Client: The target is the peptidoglycan-binding protein LysM from Flavobacteriales, possibly just one domain of it: MKKGILFIGLLGGLFAANAQTASTYTNAGPATGNVTLNVNLYPLQSITVNPSSSVVNLDYKTSADYLGGVNKTEANHLTVFSTGAFDVKVKSNAASLTGPTGTTAIPLKDIQILATQGSTNPLTGFTPLTAVTLTQNDQIIGGSDTFGSGNINVNYKAAGNNEYLSRVVKGTTPTTYTASLTYSIIAK

The starting nanobody, numbered sequentially, is: EVQLVESGGGLVRAGGSLRLSCAASLRILTSVRVSVGWFRQDPGKEREFVAAIFPGFDITSYPDSVKGRFTISKDNARNAVYLQMNNLKPEDTAVYYCAVSRRSPRTNEIYTYWGQGTQVTVSS

The two are predicted to dock like this:
């Protein structure tokens, strides 16, 4: 005894009432509209030297410093933003580190620069390279094979082996030898 | 020419530890123009940076994926570099390569020498 058969016969008449004639006039317009959405992405590379470390001091204060040389890591020294693979470069703006009048300049070849992962907000995908010897020409210190945003640590190292014993000038505290450096970023 | 020999790979359970060794044929662990790195590669994938030591600076570097778990170190007497790998995960499974990069003092050109690789397998 199944109840489903009894109801089928009663409903057949209701479905015959759907035959309405459509308008003699076509629809005035489509039920939908289209919009073109453009998201325009422009290539961008930027590099900033952290203002808190825009002056780097390598201090020779002890006999061990003169013998062994001095190095200093500037944490988060560079902040990079790149929409693709990139290289970071460094150069000196001068042929040497210049001291007071009458002194012998410190040659750029004494300066080694090493870039590593930042201490905070490290640059994901950054691959460190071997330290570069400073020159007046751009030298690649590191980079990435992909896009990224983040910080880079930079270590600055100057010579040991008592190279600078003769470079201290009477009446100075300290004797300062200076060069300006330029960091740049390029897409690759 | 630098020749490199890796050792210490093998099979380990997840959470376990291994120590890889890289012995170099030349004394290089005091130069400011040298880096020693560990890299890893799964078949069919790009080689991934794992750890570096910069011996003339006594500086180490790691990507976030291994930081706190892996430690690179050197032994000047043995002219060797080590990778201590702790808390290993299945995704650490790869062939591990030691690499030495030297930068020319005159041109800053980099020359890289690779070892033959050692297999590390981490089972779940």
């Amino acid at each position: 005894m199944k109840k489903g058969i009894l109801f089928i016969g009663l409903l057949g008449g209701l479905f015959a009432a759907n035959a309405q004639t459509a308008s003699t006039y076509t629809n005035a317009g489509p039920a939908t509209g289209n919009v073109t959405l453009n998201v325009n992405l422009y290539p961008l590379q930027s590099i900033t030297v952290n203002p808190s470390s825009s002056v780097v001091n390598l201090d020779y204060k002890t006999s061990a410093d003169y013998l062994g040389g001095v190095n200093k890591t500037e944490a988060n020294h560079l902040t990079v933003f790149s929409t693709g693979a990139f290289d970071v470069k460094v150069k000196s703006n001068a042929a040497s580190l210049t001291g007071p009048t009458g002194t012998t300049a410190i040659p750029l070849k004494d300066i080694q620069i090493l870039a590593t992962q930042g201490s905070t907000n490290p640059l994901t995908g950054f691959t460190p390279l071997t330290a570069v010897t400073l020159t007046q020409n751009d030298q690649i210190i590191g980079g990435s094979d992909t896009f990224g945003s983040g910080n880079i640590n930079v270590n600055y190292k100057a010579a040991g082996n008592n190279e600078y014993l003769s470079r201290v000038v009477k009446g100075t505290t300290p004797t300062t030898y200076t060069a300006s450096l330029t960091y740049s970023i390029i897409a690759k | 020419e630098v020749q490199l020999v890796e050792s210490g790979g093998g099979l380990v359970r997840a959470g376990g530890s291994l120590r890889l060794s890289c012995a170099a044929s030349l004394r290089i662990l005091t130069s400011v123009r040298v880096s020693v790195g560990w890299f890893r590669q799964d078949p069919g994938k790009e080689r991934e940076f794992v750890a570096a030591i910069f011996p003339g600076f006594d500086i180490t570097s790691y990507p976030d994926s291994v930081k706190g778990r892996f430690t690179i170190s050197k032994d000047n007497a043995r002219n060797a570099v080590y990778l201590q790998m702790n808390n290993l995960k299945p995704e650490d499974t790869a062939v591990y390569y030691c690499a030495v990069s030297r930068r020319s003092p005159r041109t800053n050109e980099i020359y890289t020498y690779w070892g033959q690789g050692t297999q590390v397998t981490v089972s779940s």

Consultant: All structures and binding effects here are model predictions, not experimental findings.

Client: What does S101L do? The binder's S101, in CDR3, makes a backbone hydrogen bond to the target's T130.

Consultant: It is computed to be favorable and becomes the template. L101 rests against the target's L129, so the larger side chain may supply packing that serine cannot.

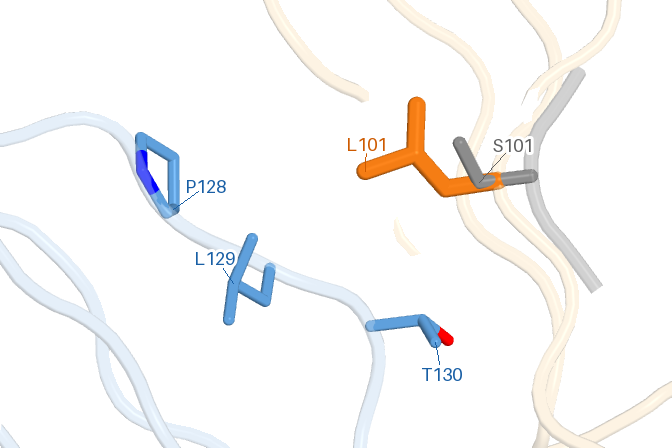
S101L is shown near the target's P128, L129 and T130, with the old side chain gray, the new one orange and target residues blue. These views use one predicted model apiece and draw its polar contacts as dashes; the discussion ignores those that don't recur across predictions.

Client: What about S35K with I110F? In CDR1, S35 lies against the target's T130 and bonds to it through the backbone, while I110 in CDR3 contacts the target's L129.

Consultant: The pair is a large predicted loss, with no reliable binding pose. Either bigger side chain could crowd this target loop.

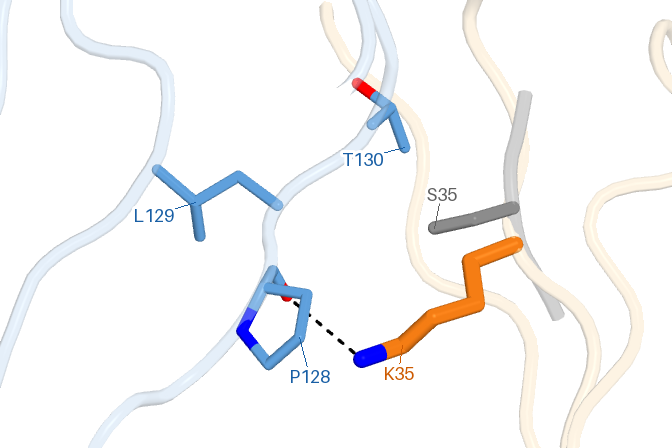
S35K is shown beside the target's P128, L129 and T130.

Client: And L101H, replacing the leucine that meets the target's L129?

Consultant: The prediction is essentially unchanged, and the template stays. H101 only grazes the target's P128 and T130. Leucine's earlier advantage may therefore owe more to size than to that particular hydrophobic contact.

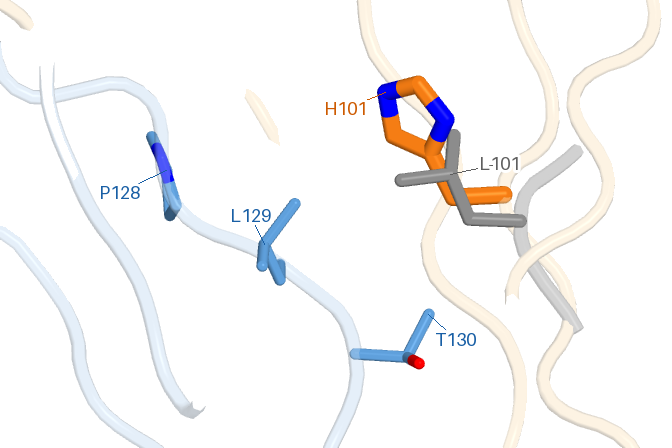
L101H is shown with the target's P128, L129 and T130.

Client: Next is R103Q. This CDR3 arginine hydrogen-bonds to the target's backbone at T130, A131 and I140, and lies along T130 and V132.

Consultant: That is computed to be unfavorable. Q103 keeps the V132 contact and bonds to the target's T133 backbone, but arginine's bonds disappear. Glutamine probably lacks the reach and the array of hydrogen-bond donors to replace them.

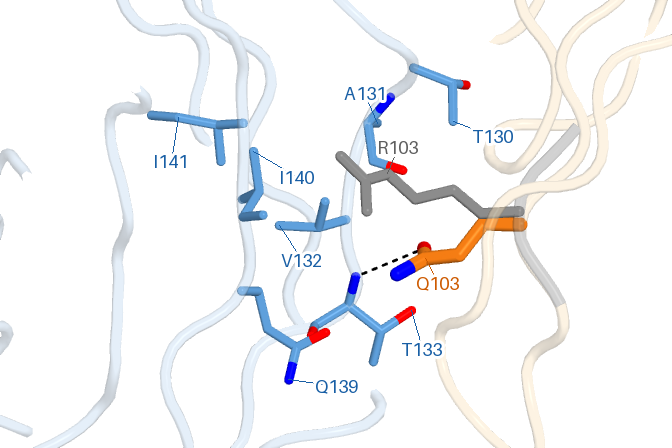
R103Q is shown among target residues including T130, A131, V132, T133 and I140.

Client: Suppose R103H comes with F57D and S61T in CDR2. F57 covers the target's L114, A131, N155 and K157, while S61 skims T116, Q117 and P128.

Consultant: A large predicted loss follows, and the pose becomes uncertain. Removing both an aromatic contact and arginine's bonds is a plausible cause, though no edit is isolated.

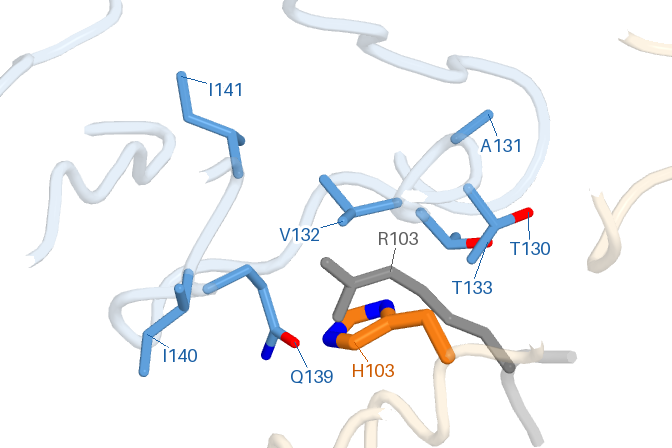
R103H is shown near target residues including T130, A131, V132 and I140.

Client: How about V34K, F54W and N108W? V34 in CDR1 has a backbone bond to the target's T130. F54 in CDR2 sits against L114, T116 and P128. N108 in CDR3 touches V132 and hydrogen-bonds to Q139 and the T133 backbone.

Consultant: This variant is computed to be strongly unfavorable. W54 keeps the old contacts and adds a bond to the target's L129 backbone. However, K34 only brushes T130, and W108 touches T133 and Q139 without asparagine's bonds. Those missing bonds may outweigh the added one.

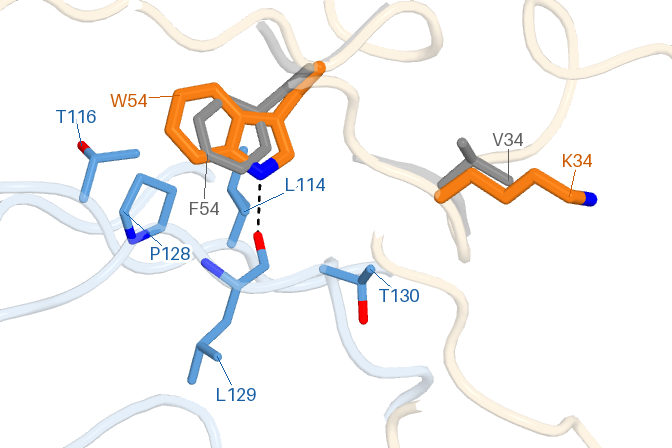
F54W and V34K are shown with the target's L114, T116, P128, L129 and T130.

Client: What of R33T, T107D and E109R? R33 in CDR1 bonds through its backbone to the target's T130. In CDR3, T107 grazes the target's Q139, and E109 has no lasting contact.

Consultant: Together they give a predicted gain, and all enter the template. Contacts at the edited positions hardly change, but the binder's S61 now meets the target's T116, and L101 meets T130. The nanobody may sit more snugly, though no single edit can take the credit.

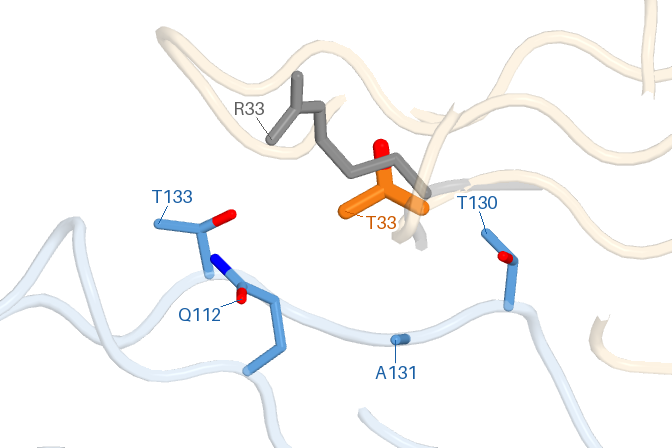
R33T is shown near the target's Q112, T130, A131 and T133.

Client: And S35Y alone, at the serine lying against the target's T130?

Consultant: It is a large predicted loss, leaving no dependable pose. There is probably too little room for an aromatic ring, which would also fit the earlier variant with lysine here.

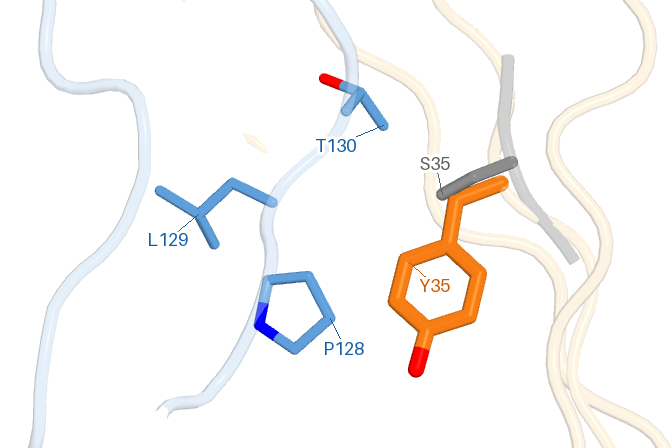
S35Y is shown beside the target's P128, L129 and T130.

Client: Then V34S with I110P? V34 has its backbone bond to the target's T130, and I110 leans on L129.

Consultant: The pair is computed to be favorable and is carried forward. P110 keeps the L129 contact, and S34 only lightly touches T130. The binder's S35 trades packing against T130 for an additional hydrogen bond to it, while L101 leaves L129. That new bond may explain the gain.

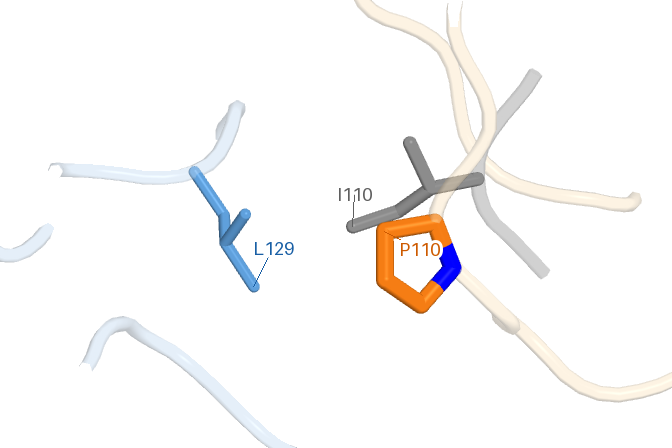
I110P is shown next to the target's L129.

Client: What happens with T33N and D107T? In the template, T33 has the backbone bond to the target's T130 and also touches A131. D107 skims Q139.

Consultant: The result is a predicted loss. N33 retains the bond but not the A131 contact, and T107 still skims Q139. The binder's F39 picks up the target's T127. Threonine's compact, branched shape may suit position 33, but removing the charge at 107 could also matter.

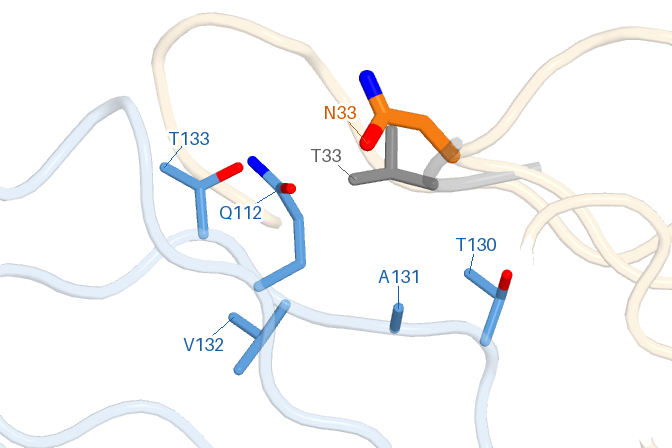
T33N is shown near target residues including T130 and A131.

Client: Consider R106P and Y111K. Neither original CDR3 residue has a steady contact with the target.

Consultant: They are computed to be unfavorable. The new residues make no steady contact either, but the binder's N108 loses its packing with the target's V132 and Q139, and S35 gives up its extra T130 bond. A reshaped CDR3 may be responsible.

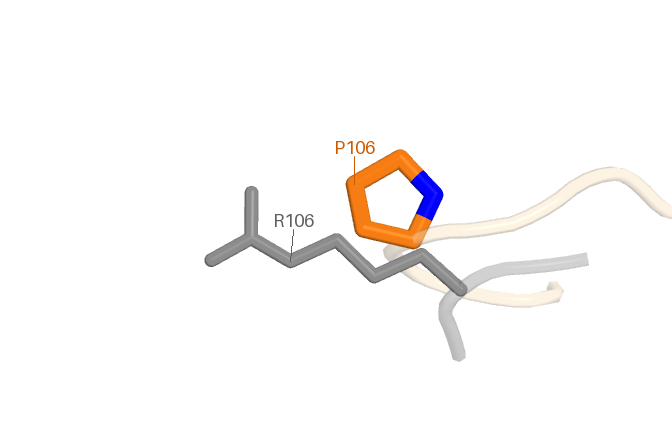
R106P is shown with no target residue close enough to be drawn.

Client: How do T33S and R103F fare? T33 meets the target's T130 and A131, and R103 bonds to the backbone there and at I140.

Consultant: They bring a large predicted loss, with no trustworthy pose. Phenylalanine's side chain cannot donate hydrogen bonds, so I suspect position 103, although serine also removes a methyl group at 33.

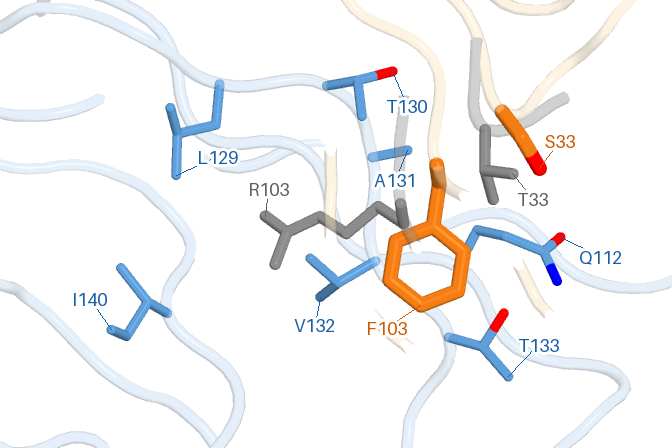
R103F and T33S are shown among target residues including T130, A131, V132 and I140.

Client: And T33R with L101G? Both current residues contact the target's T130, and T33 also reaches A131.

Consultant: That is computed to be strongly unfavorable, and the placement is unresolved. Earlier designs held a pose with R33, so suspicion falls on glycine, which removes a side chain and may loosen CDR3.

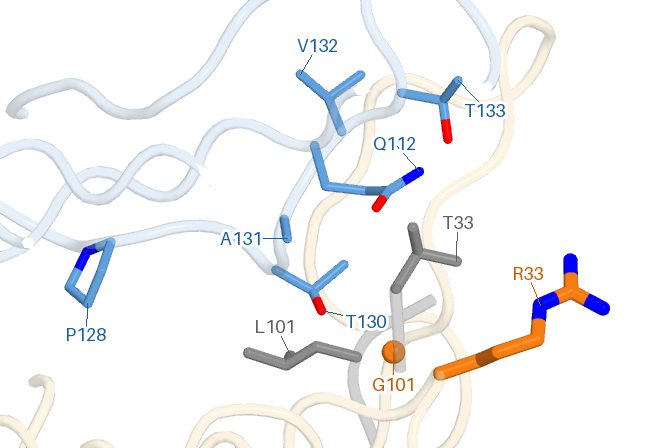
T33R and L101G are laid onto the template's pose, near target residues including P128, T130 and A131.

Client: What about F54W, R102Y and R103W? F54 rests on the target's L114, T116 and P128. In CDR3, R102 brushes T130, and R103 bonds to the target's backbone.

Consultant: The prediction is a large loss, without a credible pose. These bulky rings may crowd the interface, and tryptophan is unlikely to reproduce arginine's bonding. Their effects cannot be separated.

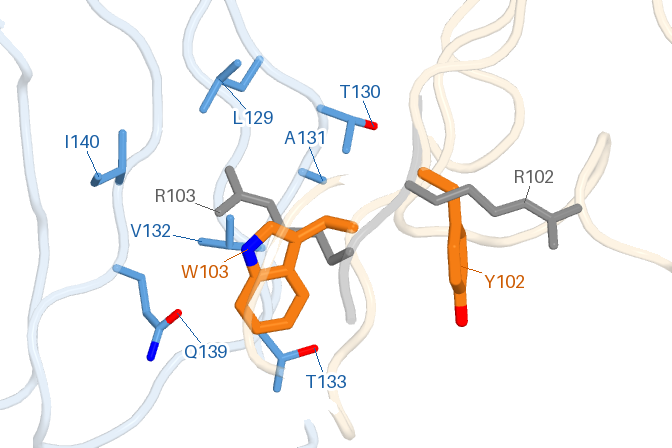
R103W and R102Y are shown near target residues including T130, A131, V132 and I140.

Client: Take F57D with L101S. F57 now spans the target's Q112, L114, A131, N155 and K157, and L101 touches T130.

Consultant: This is computed to be highly unfavorable, and no clear pose emerges. The starting design tolerated S101, which points toward D57. A short, charged side chain would poorly cover L114 and A131, even with the positive K157 nearby.

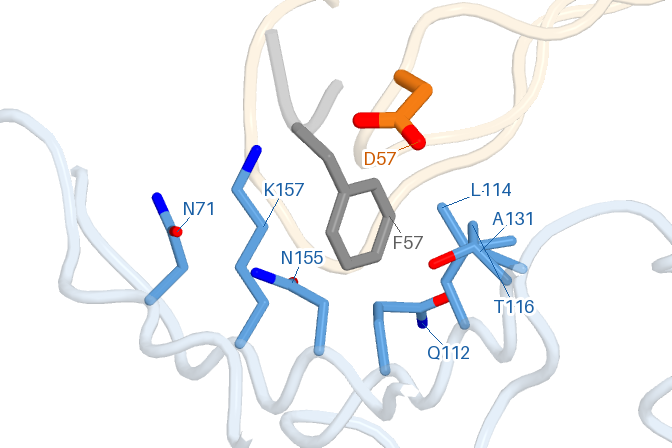
F57D is shown with target residues including Q112, L114, A131, N155 and K157.

Client: And S34Y with S35V? S34 grazes the target's T130, while S35 bonds to it through both backbone and side chain.

Consultant: A large predicted loss results, with the pose in doubt. Valine lacks serine's hydroxyl, and tyrosine adds bulk, so either could disturb the fit against T130.

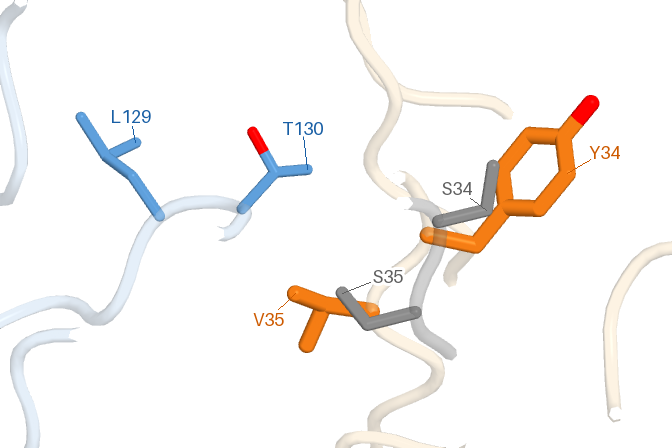
S35V and S34Y are shown beside the target's L129 and T130.

Client: Which design comes out best overall?

Consultant: The template carrying R33T, V34S, S101L, T107D, E109R and I110P. It is a large predicted gain over the start, with a confidently modelled interface. Its sequence is: EVQLVESGGGLVRAGGSLRLSCAASLRILTSVTSSVGWFRQDPGKEREFVAAIFPGFDITSYPDSVKGRFTISKDNARNAVYLQMNNLKPEDTAVYYCAVLRRSPRDNRPYTYWGQGTQVTVSS

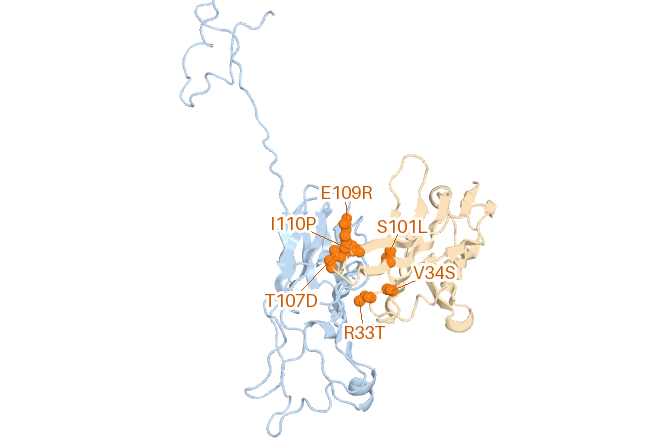
The final complex is shown with the target pale blue, the binder pale orange and side chains that differ from the start as orange spheres.

Client: So what does this target want from a binder?

Consultant: The predictions favor a close fit along the target's loop from P128 to T133. On the binder, that means a small, hydrogen-bonding serine at 35 and arginine at 103 to engage the target's backbone. Position 101 does well with leucine or histidine. Threonine at 33, serine at 34 and proline at 110 appear to suit this loop too, though each arrived with other edits.

The binder's F54 and F57 provide aromatic cover for the neighboring strands around the target's L114, and N108 supplies a polar link to the T133 backbone. All three look worth keeping, although none was changed alone.

The predictions argue against bulk at 35 and against replacing R103. Less directly, they discourage aspartate at 57, glycine at 101 and large residues at 34. Even CDR3 positions without steady contacts, such as 106 and 111, deserve care, since they may hold the contacting residues in place.